Mutating an antibody Fv against a halobacterial O-acetyltransferase

The target was an O-acetyltransferase from Halobacteria: MTEDPRDRFDEWEQPEIRDGELTEYNWVVHKPEGLELAKYVDIGAFTVINAHAGILIESGVQIGPHCDIHSNSTIDGEEGPIVIRDGARIGSHTTILPNVEIGENALVGSHSLVCEDVPPGEFVTGVPATLKE

The starting Fv, numbered sequentially along each chain, was: VH: EVKLVESGPELKKPGETVKISCKASGFTYKNYIMNWVKQAPGKGLKWMGWILVGSGKPTYADDFKGRFAFSLETSASTAYLQINNLKNEDTATYFCARKTKRSNTGDYWGQGTTLTVSS VL: DIVMTQAPATLSVTPGDRVSLSCRASQSIAFAVYWYQQKSHESPRLLLKYASYSVSGIPSRFSGSGSGSDFTLTINSVEPEDVGMYYCQNTYRPPYTFGGGTKLEIK

A model of the two together, with the target as the first chain:
Amino acid sequence: MTEDPRDRFDEWEQPEIRDGELTEYNWVVHKPEGLELAKYVDIGAFTVINAHAGILIESGVQIGPHCDIHSNSTIDGEEGPIVIRDGARIGSHTTILPNVEIGENALVGSHSLVCEDVPPGEFVTGVPATLKE
Amino acid sequence: EVKLVESGPELKKPGETVKISCKASGFTYKNYIMNWVKQAPGKGLKWMGWILVGSGKPTYADDFKGRFAFSLETSASTAYLQINNLKNEDTATYFCARKTKRSNTGDYWGQGTTLTVSS
Amino acid sequence: DIVMTQAPATLSVTPGDRVSLSCRASQSIAFAVYWYQQKSHESPRLLLKYASYSVSGIPSRFSGSGSGSDFTLTINSVEPEDVGMYYCQNTYRPPYTFGGGTKLEIK
């Protein structure tokens, strides 16, 4: 029996994830051994997840289509884990760089470049993403 | 350069109140988390909670709900830890600590404020 | 709450030794553990983020490994300046509990 209350309404089925191949939901994971994906995570089509340096995605996270979530950036030589906390929502066409934590229930607007941690419950947007006032 | 400087040592009696300050300097960003950590004499580190510097919203670990209050004075770039109705068990060093926003850089810790509560 | 259990409580070593410090979480926390060093009368300093990721300015002799619930901090060749306390911290979810610490001392 899982502790996630969302199990009361729908049965979660873990997606089949093969390195570098589109899932049945049309998103892709590189180095899936580095990905910890919780239950009830909604990932939009054509999102690319590079888990080379570790990615933790907690329950109830929603990620829009066409996002780039890269724990390893070969262009600038940066790598490091990405952590997306419970209930965070990531708008479409968003890039999340290495070493970023997105806090519980945080909101990232569409078309954002997230270079810094996002505090719990906060809303960021833009290139680079900053707190929306 | 970011630096956290805490207020000096405090000597108090049970029942009194103390307010420890943590002044941040050398940074331009408001959207970060300030943690508070307790270390009783000869003991390990104990996470007390944090305050969101942007919104001022505090979060407390269960053992620190009640007599403990985190607050901010943003005009002075200062975070505060207030402890009411002091008890002997509050004798400890109290640290403020801030994580870096991104990357593999380190964190920032205040030098610690030693509080002694004795009758 | 996630309980972090460190062992041994004290580790007495000779400079140059390779040593390993254990940290066990009471549940899986994936890679979400930080390691700190605290020298006598100093503030803690972060050694490693997320189990194994080095922090800038930390000597390369410090390395970390593990995932899930079992984590290890390794010092490849202990130096006299490494004397102090070593703490792991759960960074998976609040409360962000620390382990009880391991004291490293020189024989």
């Amino acid at each position: 029996m899982t502790e996630d209350p969302r199990d009361r309404f729908d049965e979660w089925e873990q997606p089949e994830i093969r390195d570098g191949e589109l899932t049945e939901y049309n998103w892709v994971v590189h180095k899936p051994e580095g990905l910890e994906l919780a239950k009830y995570v909604d990932i939009g089509a054509f999102t690319v997840i590079n888990a080379h340096a570790g990615i933790l995605i907690e329950s109830g996270v929603q990620i829009g289509p066409h996002c780039d979530i890269h724990s390893n950036s070969t262009i600038d030589g940066e790598e490091g884990p990405i952590v997306i906390r419970d209930g965070a929502r990531i708008g479409s066409h968003t890039t999340i760089l290495p070493n970023v934590e997105i806090g519980e229930n945080a909101l990232v607007g569409s078309h954002s470049l997230v270079c810094e941690d996002v505090p719990p419950g906060e809303f960021v947007t833009g290139v680079p993403a900053t707190l929306k006032e | 350069e970011v630096k956290l400087v805490e207020s000096g040592p405090e000597l108090k009696k049970p029942g009194e109140t103390v307010k420890i300050s943590c002044k941040a300097s050398g940074f331009t960003y408001k959207n970060y988390i300030m943690n508070w950590v307790k270390q009783a004499p000869g003991k390990g580190l104990k996470w007390m909670g944090w305050i969101l510097v942007g919104s001022g919203k505090p979060t407390y670990a269960d053992d620190f709900k009640g007599r403990f209050a985190f607050s901010l004075e943003t005009s002075a770039s200062t975070a505060y830890l207030q402890i009411n109705n002091l008890k002997n068990e509050d004798t400890a060093t109290y640290f403020c600590a801030r994580k870096t926003k991104r990357s593999n850089t380190g964190d920032y810790w205040g030098q610690g404020t030693t509080l002694t509560v004795s009758s | 709450d996630i309980v972090m259990t460190q062992a041994p409580a004290t580790l007495s070593v000779t400079p140059g030794d390779r040593v390993s410090l254990s940290c066990r979480a009471s549940q899986s926390i994936a890679f979400a553990v930080y390691w700190y060093q605290q020298k006598s009368h100093e503030s803690p300093r972060l050694l490693l983020k997320y189990a194994s990721y080095s922090v800038s300015g930390i000597p390369s002799r410090f390395s970390g490994s593990g995932s899930g619930s079992d984590f290890t901090l390794t010092i490849n060749s202990v130096e006299p300046e490494d004397v102090g306390m070593y703490y792991c911290q759960n960074t998976y979810r609040p409360p962000y509990t620390f382990g009880g610490g391991t004291k490293l001392e020189i024989k």

All structures and effects on binding were computed, not measured, with each outcome reflecting how a structure prediction model rated the interface.

The first design, VH R102L with VL R93W, was a far poorer predicted binder than the starting Fv, which remained the reference. In CDR-H3, R102 had packed against target L97, N99, V100 and C115 and hydrogen-bonded to the backbone of P98 and C115, whereas R93 in CDR-L3 only grazed target R85. The variant could not be docked reliably. Leucine cannot form side-chain hydrogen bonds, making R102L the likelier cause, though the tryptophan may have contributed.

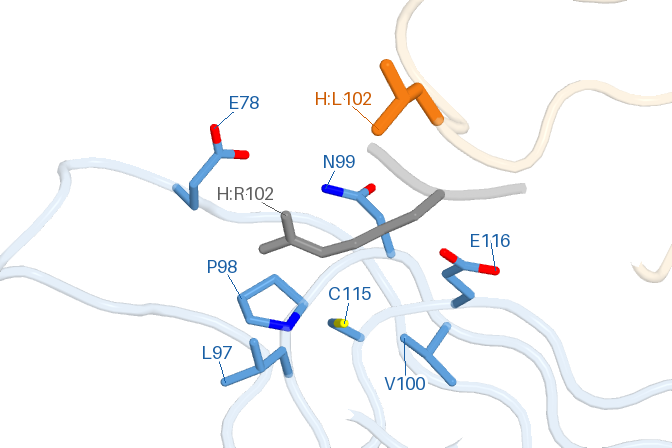
VH R102L is shown near target L97, P98, N99, V100 and C115, with the old side chain gray, the new one orange and target residues blue. Only one of the repeated predictions is pictured each time, with dashes for its possible hydrogen bonds; some don't hold up in repeat predictions, and the text doesn't count them.

VH S103A/G106P underperformed in silico. Both sites lay in CDR-H3, where S103 brushed target E78 and N99 and G106 made no consistent contact. The new placement was uncertain, and those sparse contacts did not explain the loss. Proline may have restricted the loop's shape.

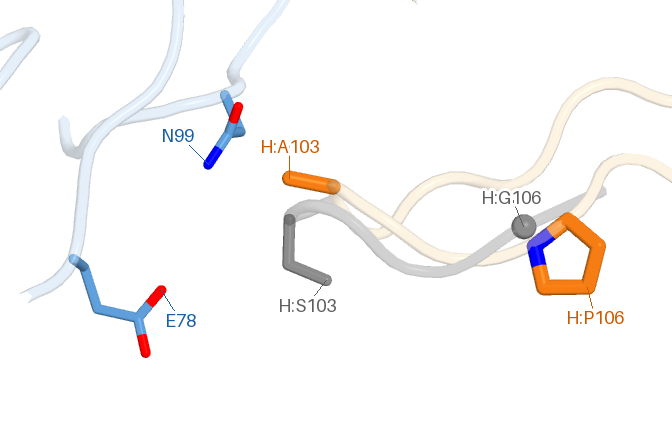
VH S103A/G106P is shown with target E78 and N99.

VH K101R with VL Y53W outperformed the reference in silico and replaced it. In CDR-L2, tryptophan kept the tyrosine's packing on target A53, E79, G80 and P81 but gave up its hydrogen bond to the A53 backbone. In CDR-H3, K101 had rested on target E116, while R101 found no stable partner. A broader ring may have suited the small loop residues, but the contacts alone did not account for the gain.

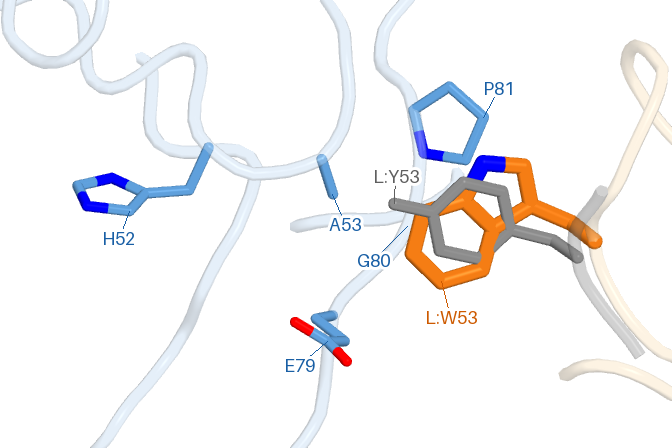
VL Y53W is shown with target A53, E79, G80 and P81.

By the score, VH Y32P with VL A30L was far inferior. Y32 in CDR-H1 had only skimmed target P119, and A30 in CDR-L1 had packed against target E36. No dependable complex emerged. Proline could have distorted its loop, or leucine could have crowded the glutamate.

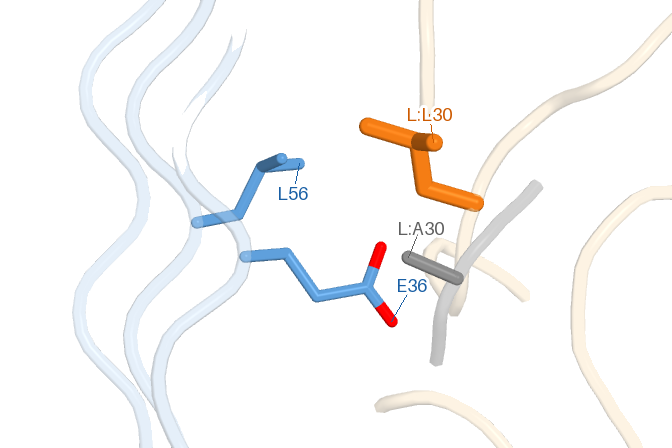
VL A30L is shown with target E36 and L56.

Pairing VH S55V with VL Y92V gave a much poorer predicted binder. S55 in CDR-H2 had scarcely reached target E122, but Y92 in CDR-L3 lay against target L56 and hydrogen-bonded through its backbone to target R85. The variant's position was unresolved. Valine retains the backbone groups but has less reach, so lost cover over L56 was a plausible cause.

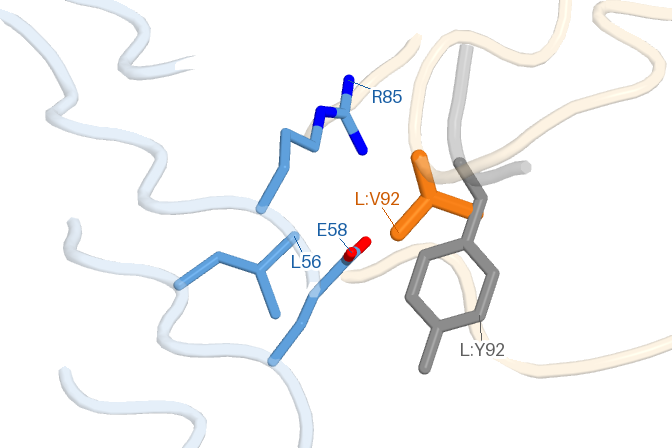
VL Y92V is shown with target L56, E58 and R85.

VL A30K/Y50V underperformed badly in silico. Y50 in CDR-L2 had done two jobs, packing on target P81 and V83 and hydrogen-bonding to target E101. Valine offered neither the ring nor the hydroxyl. Lysine at 30 might have complemented target E36, but with no trustworthy pose there was no evidence of that pairing.

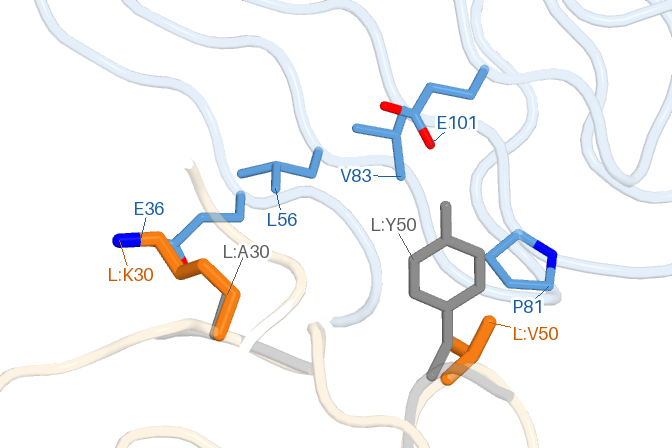
VL A30K/Y50V is overlaid on the earlier design's pose, with target E36, P81, V83 and E101.

VH Y32D/T100F came out about level with the reference and was not kept. Aspartate lost the tyrosine's faint contact with target P119, and phenylalanine in CDR-H3 grazed target D117 just as threonine had. Tolerance of such different side chains suggested that both sites were peripheral, and that losing the Y32 ring had not itself sunk the earlier proline design.

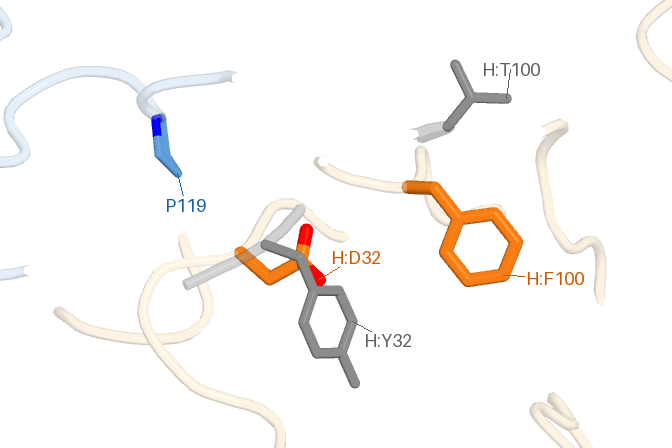
VH Y32D/T100F is shown with target P119.

The combination of VH R102G and VL F31L was markedly inferior by the score. In this reference, R102 only brushed target E116, whereas F31 in CDR-L1 covered target G54, I55, L56, P81 and V83. The variant had no reliable placement. Leucine is hydrophobic but lacks a flat ring, so it may have fitted that patch poorly, while glycine may have loosened CDR-H3.

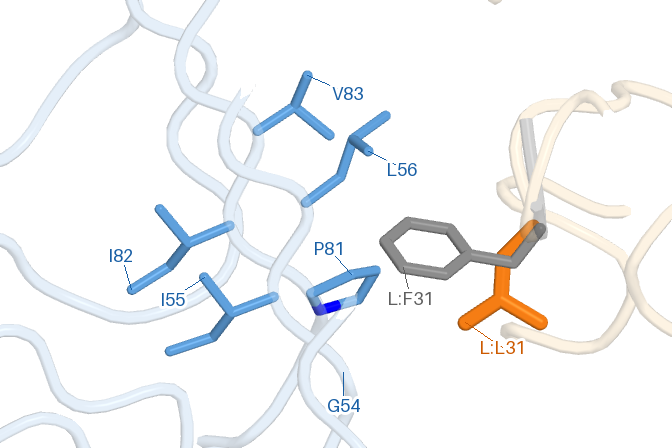
VL F31L is overlaid on the earlier design's pose, with target G54, I55, L56, P81 and V83.

VH K99N with VL F31S also yielded a far poorer predicted binder. K99 in CDR-H3 had formed salt bridges with target E101 and D117, which neutral asparagine cannot do. Small, polar serine was likewise an unlikely substitute for F31 on its nonpolar patch. The complex was too uncertain to interpret, and either change could have been responsible.

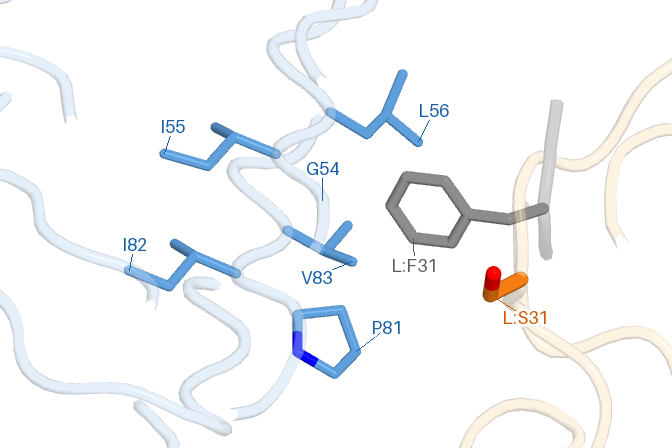
VL F31S is shown with target G54, I55, L56, P81 and V83.

VH T100I/R102K performed about the same in silico, leaving the reference in place. Isoleucine maintained the marginal contact with target D117. Lysine packed on target C115, where arginine had merely grazed E116. A long, positively charged side chain thus seemed an adequate substitute at 102 in this background.

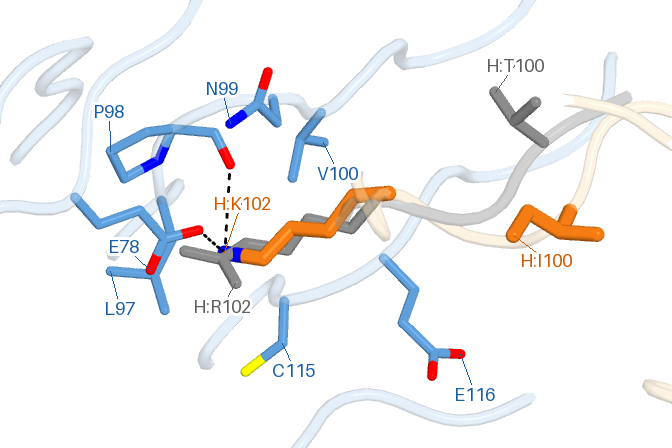
VH T100I/R102K is shown with target residues including N99, C115 and E116.

VH L52V with VL T91V was superior by the score and became the reference. In CDR-H2, valine packed on target P120 as leucine had. In CDR-L3, V91 preserved the hydrogen bond to target R85, which came from the backbone and needed no threonine hydroxyl. Elsewhere, VH K99 lost its salt bridge to target D117. These contacts left the improvement unexplained.

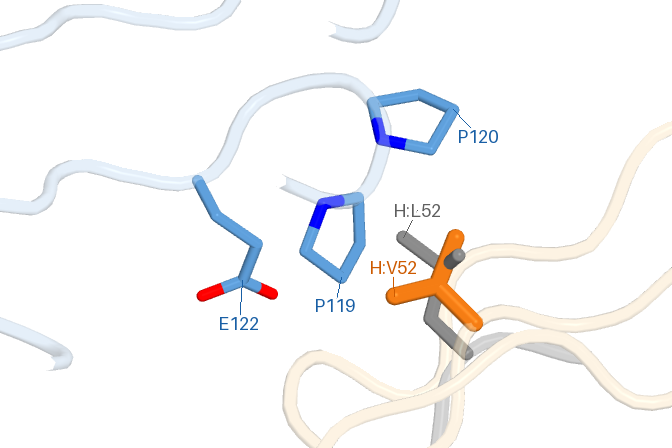
VH L52V is shown with target P119, P120 and E122.

VH G54A with VL A32L made a better predicted binder and was carried forward. In CDR-H2, alanine packed against target E122, which glycine had hardly touched. In CDR-L1, A32 had lacked a regular partner, but leucine reached target L56 and V83, extending the hydrophobic contact beside VL F31. VH I33 also gained packing on target P119, and VH R101 now lay against target D117 and hydrogen-bonded to its backbone, although VH W50 eased off target P120. Filling unused space probably helped, but neither mutation was tested alone.

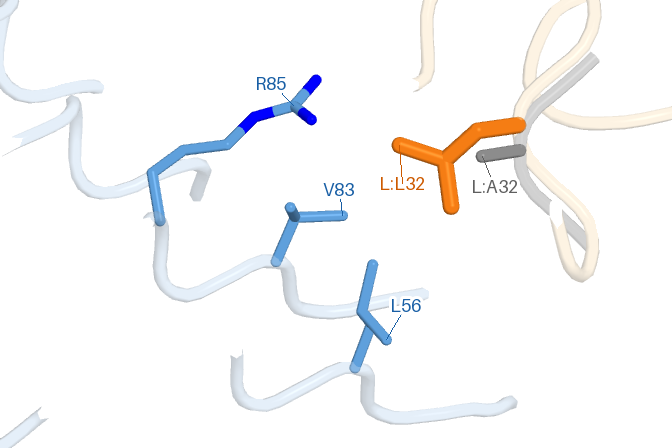
VL A32L is shown with target L56, V83 and R85.

In silico, VH S55F/R102N underperformed by a wide margin. In the current reference, R102 again had its original contacts and also packed on target E116. Asparagine retained much of this but lost target L97 and the hydrogen bond to the P98 backbone. Phenylalanine packed on target G121 and E122, where serine had barely made contact. The shorter, uncharged residue at 102 may have cost more than the ring added.

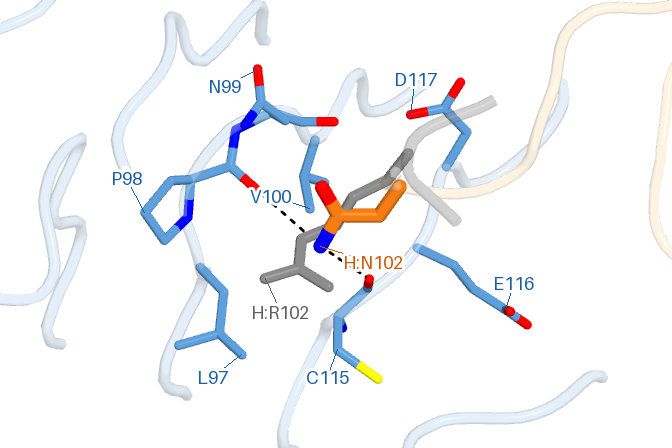
VH R102N is shown with target L97, P98, N99, V100, C115 and E116.

VH W50I/A54R proved a much poorer predicted binder. Isoleucine in CDR-H2 lost the tryptophan's light touch on target P120. Arginine kept the packing on target E122 and added a salt bridge to it, packing on target L131 and a hydrogen bond to the target K132 backbone. VH N31 also reached L131. However, VH R102 lost its packing on target N99 and E116 and its hydrogen bond to C115. New contacts at the edge may have come at the expense of the central fit, or W50 may have been supporting the loops.

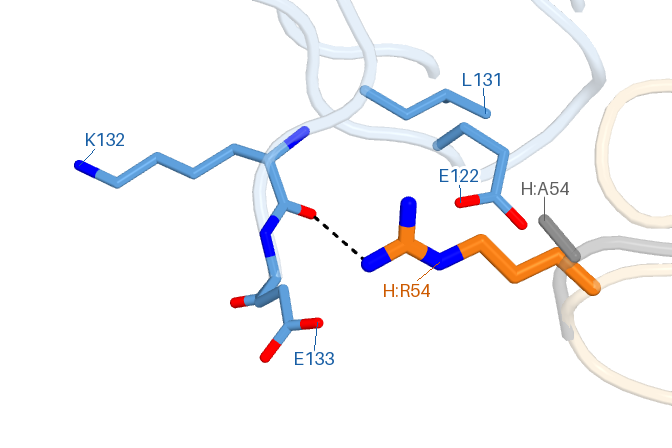
VH A54R is shown with target E122, L131, K132 and E133.

VH R102I with VL F31Y was far inferior by the score. Isoleucine kept only target N99 from the arginine's contacts and made neither hydrogen bond. Tyrosine hydrogen-bonded to the target L56 backbone, but of the phenylalanine's packing partners only P81 remained, and VL L32 lost target V83. Accommodating the hydroxyl may have displaced the ring, though both sites deteriorated together.

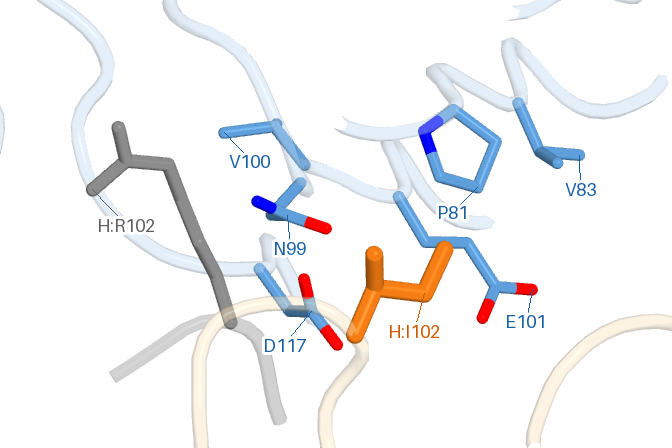
VH R102I is shown with the old binder overlaid on the new pose, near target N99, V100, E101 and D117.

The best design overall carried VH L52V/G54A/K101R and VL A32L/Y53W/T91V. It had a confidently modelled interface and was a far better predicted binder than the starting Fv: VH: EVKLVESGPELKKPGETVKISCKASGFTYKNYIMNWVKQAPGKGLKWMGWIVVASGKPTYADDFKGRFAFSLETSASTAYLQINNLKNEDTATYFCARKTRRSNTGDYWGQGTTLTVSS VL: DIVMTQAPATLSVTPGDRVSLSCRASQSIAFLVYWYQQKSHESPRLLLKYASWSVSGIPSRFSGSGSGSDFTLTINSVEPEDVGMYYCQNVYRPPYTFGGGTKLEIK

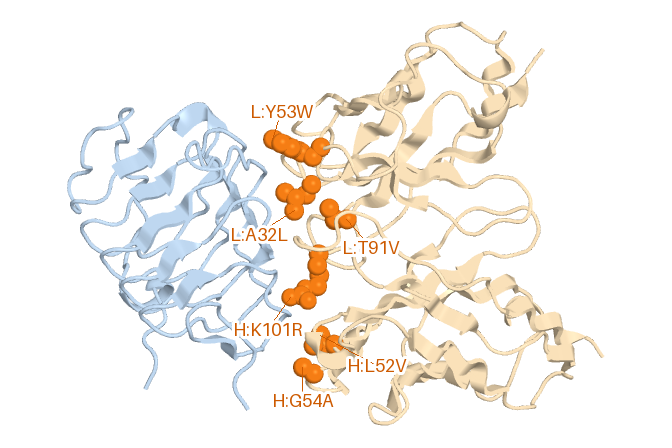
The final complex is shown with the target pale blue, the binder pale orange and the side chains that differ from the start as orange spheres.

The predictions favored hydrophobic cover over target L56, P81 and V83, supplied by VL F31 and L32 and flanked by Y50 and Y92. VL Y50 also offered a hydroxyl to target E101, W53 spread a broad ring over target A53 and E79 to P81, and the backbone at VL 91 and 92 held target R85.

In CDR-H3, the predictions favored long, positive side chains. In the final model, VH K99 paired with target E101 and R101 with target E116, while R102 reached the backbone of target P98 and C115. Lysine at 102 was tolerated in an earlier reference. Compact nonpolar residues, VH I33, V52 and A54, suited the stretch from target P119 to E122.

The changes to avoid, by these predictions, were replacing VL F31, shrinking VL Y50 or Y92, enlarging VL A30, removing the charge at VH 99 or 102, putting proline in the VH loops, and adding bulk at VH 55 or beyond alanine at VH 54. Because every design changed two residues, each of these warnings remained an inference from paired mutations.